# Reading an antibody interface with citrate lyase acyl carrier protein

A glutamate sits on an exposed strand of citrate lyase acyl carrier protein, facing a lysine and an arginine of the antibody Fv studied here. Around it, the target mixes charged and hydrophobic side chains. Every structure and outcome below is a computed prediction, with nothing measured at the bench.

Target sequence: MSKKCETAHAGTLESSDVFVRVIPVDTKGVEIELESSVEEIYGDAIRALVLETLKKMKIEGVKLIIQDKGALEYVIKARVQTAILRALGEDKPDWGVL

Starting Fv: VH: QVQLQESGPGLVKPSQTLSLTCSFSGFSLKTKSNRVGWIRQPSGKGLEWLAHIKADDKKYYNPSLKSRLTISKDTSKNQVSLKITSVTAADTAVYFCAREMIRTEAFDSWGQGTLVTVSS VL: DIQMTQSTSSLSASVGDRVTITCRASQSVHMSLNWYQQKPGKAVKLLIYWAKELQSGVPSRFSGSGSGTDYTLTISSLQQEDFATYFCQQDYKYPYTFGQGTKLEIK

Modelled complex:
């Protein structure tokens, strides 16, 4: 069965948090729209962290809209993971084989 | 307070180039939070998205106009321009510019529109 | 291109009525759907984004619902100022496309 993906989100726009919205698309790969309060210094690192997180989850065919308000890296990773799990309708954190 | 205003020629002859300018205030294209788009409405008809431009200068066009469109920005002047080449009567419409926010991807602030008539 | 269809072009109702306006997409737009209000001589206003989220400053009598291909805008108690044309729009895929509009006339 193909994985089913619906639009979902995680996080907030509060200080030290990050908002992540995941939208399924029918093209391969990952599209990231990032706005961050620390983008000039950490924008590339944030993009790399997000891409690495999705790669480890074996996720593609998504667009992410990310608004970062200075979140620590572990928060960014956690919000991306949560948004992806919600998009897949997962009720458990592990989405290994069916 | 976000405001956008369109300016244009009012009347354009067939085959000429239509040039429009959007002047805006209350936001800027210095940050990636905002985009500016162009939408038109022929008299008594629906809305047609034409183009938008992002802060990083990426540009997206409605393919139905077959490359007749050029969008550009001047970030320091808070202006976005649209050109439409080789106009015909079908290009007669009210032209709107609007701010699009990255988070929502919706046009949350619109100009009042400017009428452009293509006539000999 | 994703076609957006508003099956009703004109609708009449009275002040106080509950009004529902529908919008159908030719393929799923995954709740990347917006609603706008247009009045003659005024700037277009965003009412709803993400199919269901009320834009700041929009009265709570407006609400959106739906998923996939089928979406609705509801006005829970129609007011005189709600006389307008309403458009749905998808931003899921380029080109962005609008429904043809539903003109709401107050009796």
């Amino acid at each position: 069965m193909s994985k089913k993906c619906e639009t979902a989100h995680a996080g907030t726009l509060e200080s030290s948090d990050v908002f992540v919205r995941v939208i399924p698309v029918d093209t391969k790969g990952v599209e990231i729209e990032l706005e961050s309060s620390v983008e000039e210094i950490y924008g590339d690192a944030i993009r790399a962290l997000v891409l690495e997180t999705l790669k480890k989850m074996k996720i593609e065919g998504v667009k992410l809209i990310i608004q970062d308000k200075g979140a620590l890296e572990y928060v960014i990773k956690a919000r991306v993971q949560t948004a992806i799990l919600r998009a897949l309708g997962e009720d458990k954190p592990d989405w290994g084989v069916l | 307070q976000v405001q956008l205003q369109e300016s244009g020629p009012g009347l354009v002859k067939p085959s000429q180039t239509l040039s429009l300018t959007c002047s805006f205030s209350g936001f800027s294209l210095k940050t990636k939070s905002n985009r500016v788009g162009w939408i038109r409405q022929p008299s008594g008809k629906g809305l047609e998205w034409l183009a938008h431009i992002k802060a990083d200068d990426k540009k997206y066009y409605n393919p139905s106009l077959k490359s007749r469109l050029t969008i550009s920005k001047d970030t320091s002047k808070n202006q976005v321009s649209l050109k439409i080449t080789s106009v015909t009567a079908a290009d007669t419409a009210v032209y709107f510019c609007a701010r699009e926010m990255i988070r929502t991807e919706a046009f949350d602030s619109w100009g009042q529109g400017t009428l452009v008539t293509v006539s000999s | 291109d994703i076609q957006m269809t508003q099956s009703t072009s004109s609708l009449s109702a009275s002040v106080g009525d509950r009004v529902t306006i529908t919008c159908r997409a030719s393929q799923s737009v995954h709740m990347s759907l917006n609603w706008y209000q247009q009045k003659p001589g005024k700037a277009v206003k965003l009412l709803i984004y993400w199919a269901k989220e009320l834009q700041s400053g929009v009265p709570s009598r407006f609400s959106g619902s739906g998923s996939g291909t089928d979406y609705t805008l509801t006005i829970s108690s129609l007011q005189q100022e709600d006389f307008a044309t309403y458009f749905c729009q998808q931003d899921y895929k380029y080109p962005y496309t609008f429904g043809q509009g539903t003109k709401l006339e107050i009796k």

Antibody residues carry H: for the heavy chain or L: for the light chain, and target residues have no prefix. Numbering runs sequentially along each chain and follows no antibody scheme.

That glutamate is E33, and it starts out in salt bridges with H:R35 and H:K54. CDR-H3 lies against L13, F19, E33 and I65, while the light chain reaches E6, T7 and the stretch from F19 to D26. Each design is made from, and compared with, the best so far, called the parent.

## H:S33N, H:K54R, H:R103L and H:E105D

The variant with H:S33N, H:K54R, H:R103L and H:E105D is dropped, as it is predicted to bind worse. In the parent, H:S33 grazes E35, H:K54 pairs with E33, H:R103 rests on L13 and F19, and H:E105 pairs with K63. The variant cannot be placed reliably on the target, and no single mutation can be blamed.

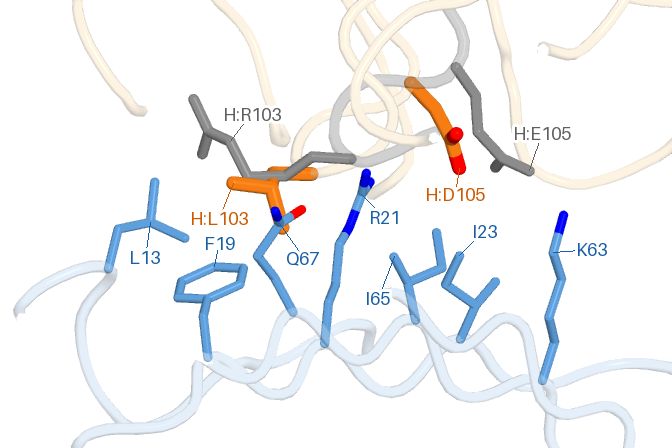
H:R103L and H:E105D near L13, F19, K63 and I65, with old side chains gray, new ones orange and target residues blue. Each close-up shows one of several predicted models, with close polar atoms joined by dashes; the text goes by what most predictions agree on, which may be fewer bonds.

## H:I102L and H:E105Y

The outcome of H:I102L with H:E105Y is a large gain in predicted binding. In CDR-H3, isoleucine met only E33, whereas leucine also reaches I65 and Q67. Tyrosine replaces the K63 salt bridge with hydrogen bonds to E33 and K63, and stays against I65. Elsewhere, the H:R103 backbone now bonds to Q67, and L:S32 to R21. A closer fit to the strands may explain the gain, though this design cannot divide the credit. It becomes the parent.

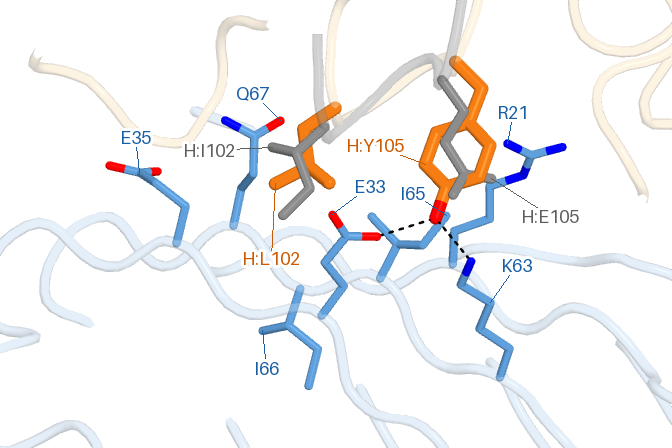
H:I102L and H:E105Y beside E33, K63, I65 and Q67.

## L:S32N

With L:S32N, predicted affinity improves. Serine in this CDR-L1 position hydrogen-bonds to R21, and asparagine keeps that bond while adding T7. Its longer amide can both donate and accept hydrogen bonds, which probably helps it link the target's loop and strand. The mutation is carried forward.

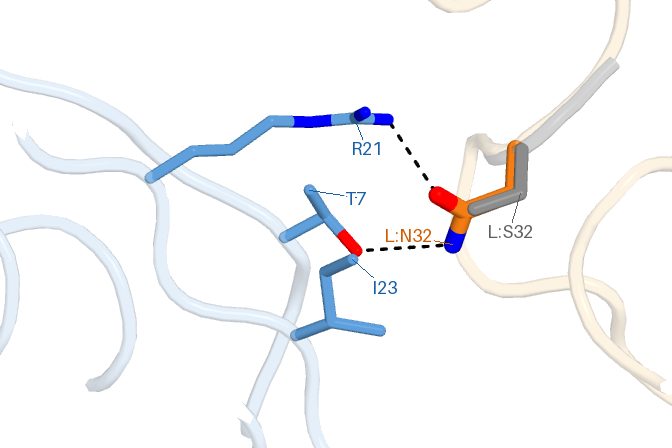
L:S32N with T7, R21 and I23.

## L:M31Q

As a result of L:M31Q, modelled affinity is neither gained nor lost. This CDR-L1 methionine only brushes E6 and R21, and glutamine makes no lasting contact, so little seems to be at stake. The parent stays.

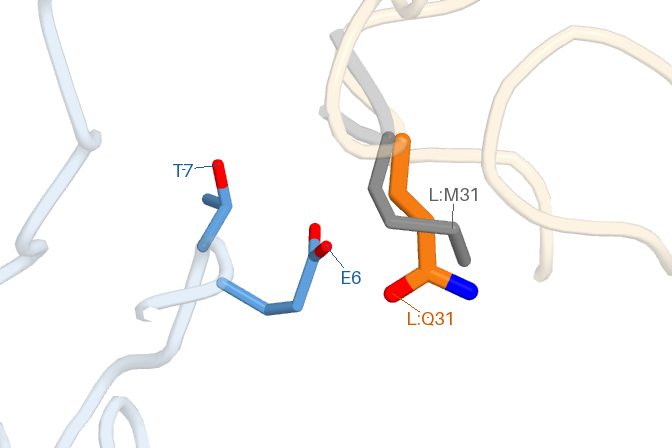
L:M31Q near E6 and T7.

## H:R103Y and L:H30R

The H:R103Y and L:H30R variant is expected to bind worse and is set aside. Tyrosine preserves the contacts with L13 and F19 and the backbone bond to Q67. In CDR-L1, arginine keeps the backbone bond to T7 and reaches the C5 backbone, but gives up histidine's hydrogen bond to E6 and its contact with P24. Those losses make the light-chain mutation the likelier cause.

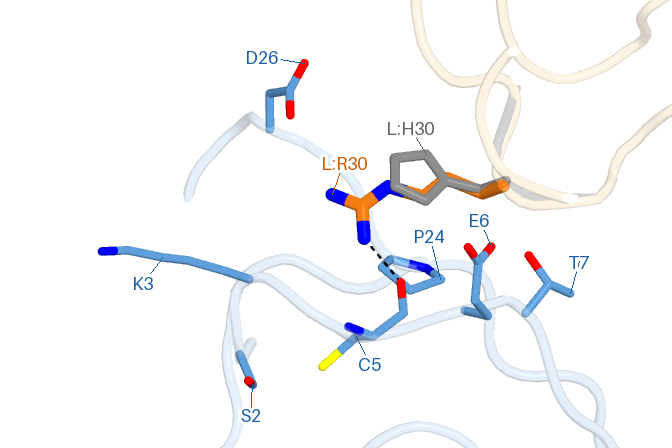
L:H30R among C5, E6, T7 and P24.

## H:R103L and L:N32M

The outcome of H:R103L with L:N32M is a large loss of predicted binding, so the parent stands. No dependable complex emerges. Methionine cannot reproduce asparagine's hydrogen bonds to T7 and R21, and leucine may fit L13 and F19 less well than arginine does. Either could contribute.

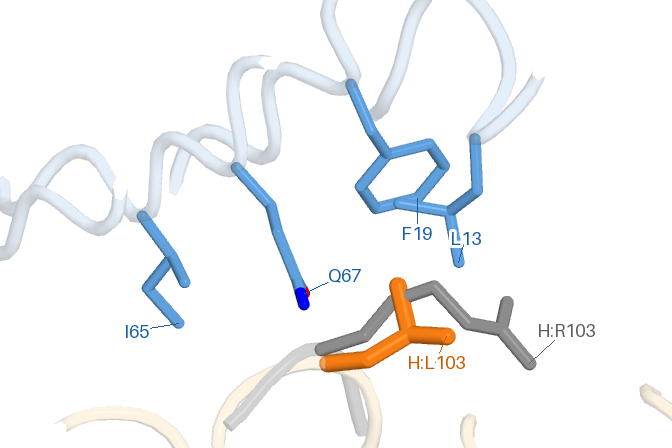
H:R103L beside L13, F19, I65 and Q67.

## H:R103I and H:Y105Q

With H:R103I and H:Y105Q, computed affinity is about maintained. Isoleucine touches F19 and Q67 but loses L13 and the backbone bond to Q67. Glutamine stays on I65 without tyrosine's bonds to E33 and K63. H:L102 also leaves Q67, and the H:T104 backbone releases R21. The contacts do not explain why these losses cost so little. Neither mutation is kept.

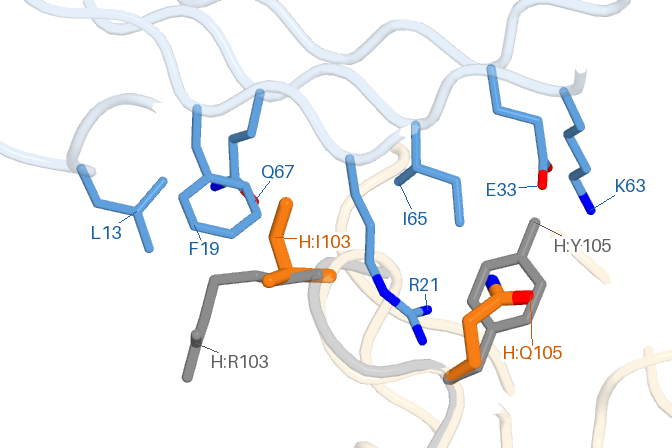
H:R103I and H:Y105Q with L13, F19, E33, K63, I65 and Q67.

## H:Y105M and L:N32M

As a result of H:Y105M and L:N32M, much predicted affinity is lost, and both are discarded. The parent's side chains hydrogen-bond to E33 and K63, and to T7 and R21, respectively, while the variant's position is uncertain. Since the previous design tolerates losing tyrosine's bonds, suspicion falls mainly on L:N32M, though it is not tested alone.

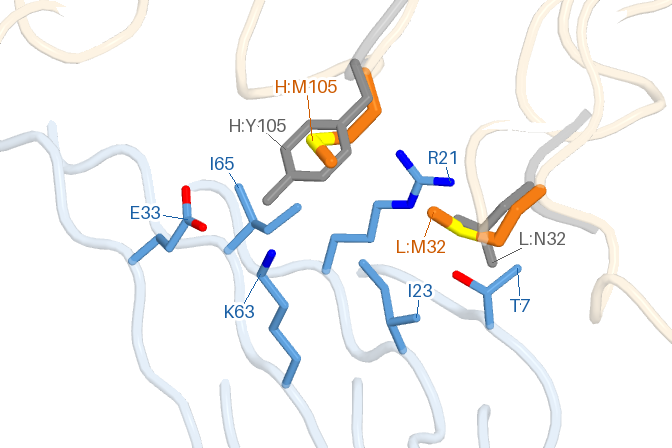
H:Y105M and L:N32M near T7, R21, E33 and K63.

## H:K54E

The H:K54E variant is rejected, with far worse predicted binding. Lysine in CDR-H2 forms a salt bridge with E33, and glutamate would set one negative charge against another. There is no trustworthy structure to inspect, but trading attraction for repulsion is the natural inference.

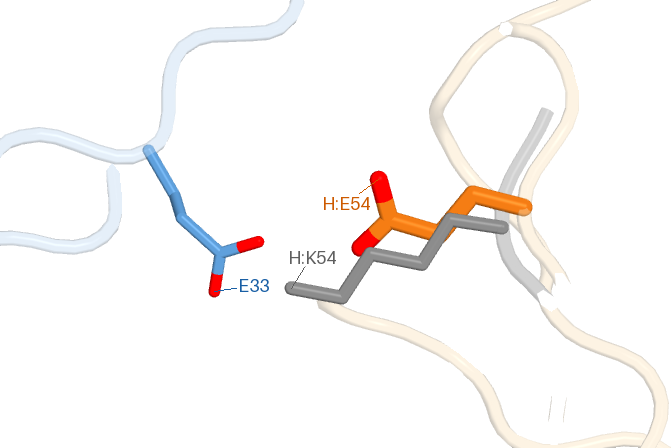
H:K54E opposite E33, with the variant laid onto the parent's pose.

## L:N32D

The outcome of L:N32D is a steep loss of predicted binding, and asparagine stays. Aspartate has nearly the same shape and might seem a good partner for R21, yet no clear binding mode is found. Its side chain cannot donate a hydrogen bond and is costlier to strip of water, either of which might matter between T7 and R21.

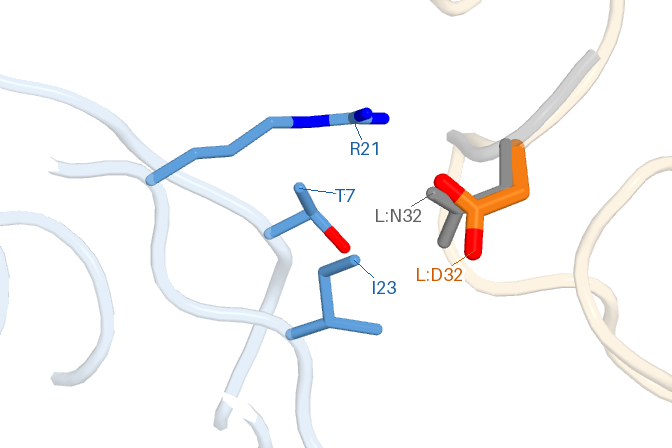
L:N32D near T7, R21 and I23, with the variant laid onto the parent's pose.

## H:L102W, L:H30Y, L:W50Y and L:Y92V

With H:L102W, L:H30Y, L:W50Y and L:Y92V, predicted affinity worsens sharply, and the parent is retained. Tryptophan adds bulk where leucine meets E33, I65 and Q67, and L:H30Y alters the ring beside E6 and P24. Smaller side chains replace L:W50, which covers H9, F19 and R21, and L:Y92, which holds I23 and the P24 backbone. Without a reliable complex, these effects cannot be separated.

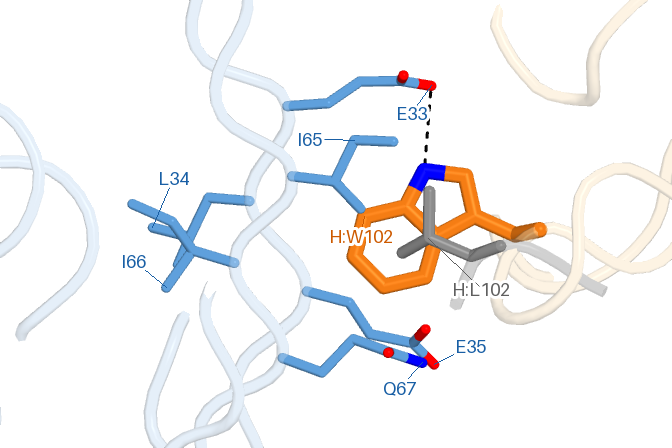
H:L102W beside E33, E35, I65 and Q67.

## H:S33N and H:L102I

As a result of H:S33N and H:L102I, modelled affinity falls a long way, so neither is adopted. In the parent, the CDR-H1 serine skims E35 and Q67, and leucine also meets Q67. A larger residue and a differently branched one might disturb this shared corner, but the variant settles into no convincing position that would confirm it.

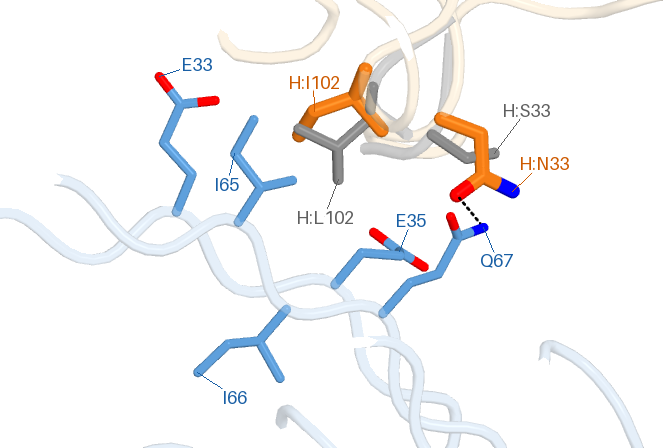
H:S33N and H:L102I near E33, E35, I65 and Q67.

## H:T31S, H:Y105E, L:H30Y and L:M31G

The variant with H:T31S, H:Y105E, L:H30Y and L:M31G is a keeper, predicted to bind better. H:E105 exchanges tyrosine's hydrogen bonds for salt bridges with R21 and K63, though it lies near the like-charged E33. L:Y30 loses the E6 bond but leans on C5 as well as P24, and keeps the backbone bond to T7.

H:S31 just reaches E35, where threonine had no steady partner, and L:G31 gives up methionine's faint contacts. Elsewhere, H:S33 bonds to Q67 and L:Y92 settles against P24. The salt bridges and ring contacts are plausible contributors, but none is isolated. All four mutations pass into the new parent.

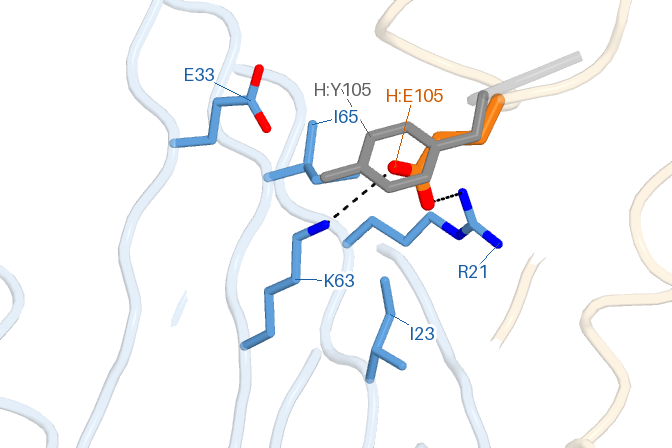
H:Y105E among R21, E33, K63 and I65.

## L:N32Q and L:W50S

The outcome of L:N32Q with L:W50S is a large loss of computed binding. Glutamine keeps T7 and touches I23 but lets go of R21. Serine in CDR-L2 bonds to R21 yet cannot cover H9, F19 and R21 as tryptophan does. H:E105 also loses its R21 salt bridge, and new light-chain contacts with E6 apparently fail to compensate. The parent is unchanged.

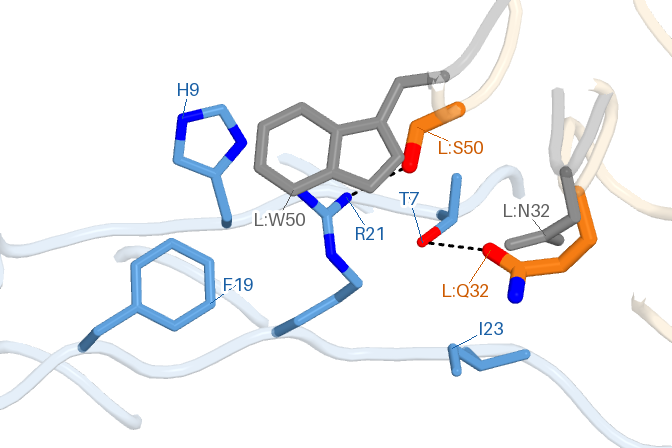
L:N32Q and L:W50S with T7, H9, F19, R21 and I23.

## H:L102I

With H:L102I alone, predicted affinity worsens, so leucine stays. Isoleucine still meets E33, I65 and Q67, and H:K32 gains packing against E39, but the neighbouring H:R103 loses its backbone bond to Q67. Isoleucine branches closer to the backbone than leucine and may shift the loop.

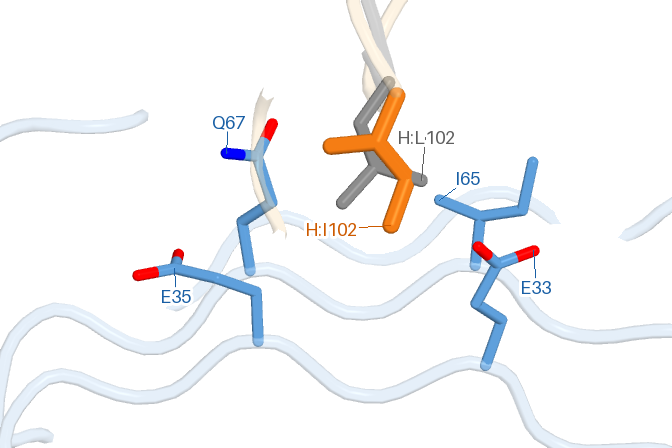
H:L102I beside E33, E35, I65 and Q67.

## The best design and what the target wants

The best design carries H:T31S, H:I102L, L:H30Y, L:M31G and L:S32N, with H:E105 back as it began. It is predicted to bind far better than the starting Fv, and its interface is modelled with confidence.

Final Fv: VH: QVQLQESGPGLVKPSQTLSLTCSFSGFSLKSKSNRVGWIRQPSGKGLEWLAHIKADDKKYYNPSLKSRLTISKDTSKNQVSLKITSVTAADTAVYFCAREMLRTEAFDSWGQGTLVTVSS VL: DIQMTQSTSSLSASVGDRVTITCRASQSVYGNLNWYQQKPGKAVKLLIYWAKELQSGVPSRFSGSGSGTDYTLTISSLQQEDFATYFCQQDYKYPYTFGQGTKLEIK

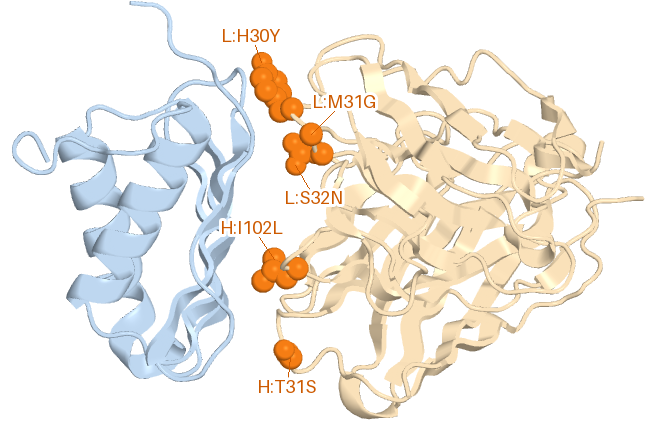
The whole final complex, with the target pale blue, the binder pale orange and side chains that differ from the start as orange spheres.

Single mutations give the firmest lessons. The predictions favor a positive H:K54 facing E33, leucine over isoleucine at H:102 against E33, I65 and Q67, and the neutral amide of L:N32 between T7 and R21.

Combined mutations give softer support to a broad aromatic L:W50 over H9, F19 and R21, and to tyrosines at L:30 and L:92 around P24. H:105 is more permissive, with glutamate, tyrosine and glutamine all reaching I65 in designs that hold up. H:R103 covers L13 and F19, while L:31 appears to contribute little. The salt bridges from H:K32 to E39, H:R35 to E33 and L:K93 to D26 complete the modelled interface but are untested.

The predictions argue most clearly against an acidic residue at H:54 or L:32. Designs that lengthen L:N32, shrink L:W50 or put asparagine at H:33 also fare poorly, though always in the company of other mutations.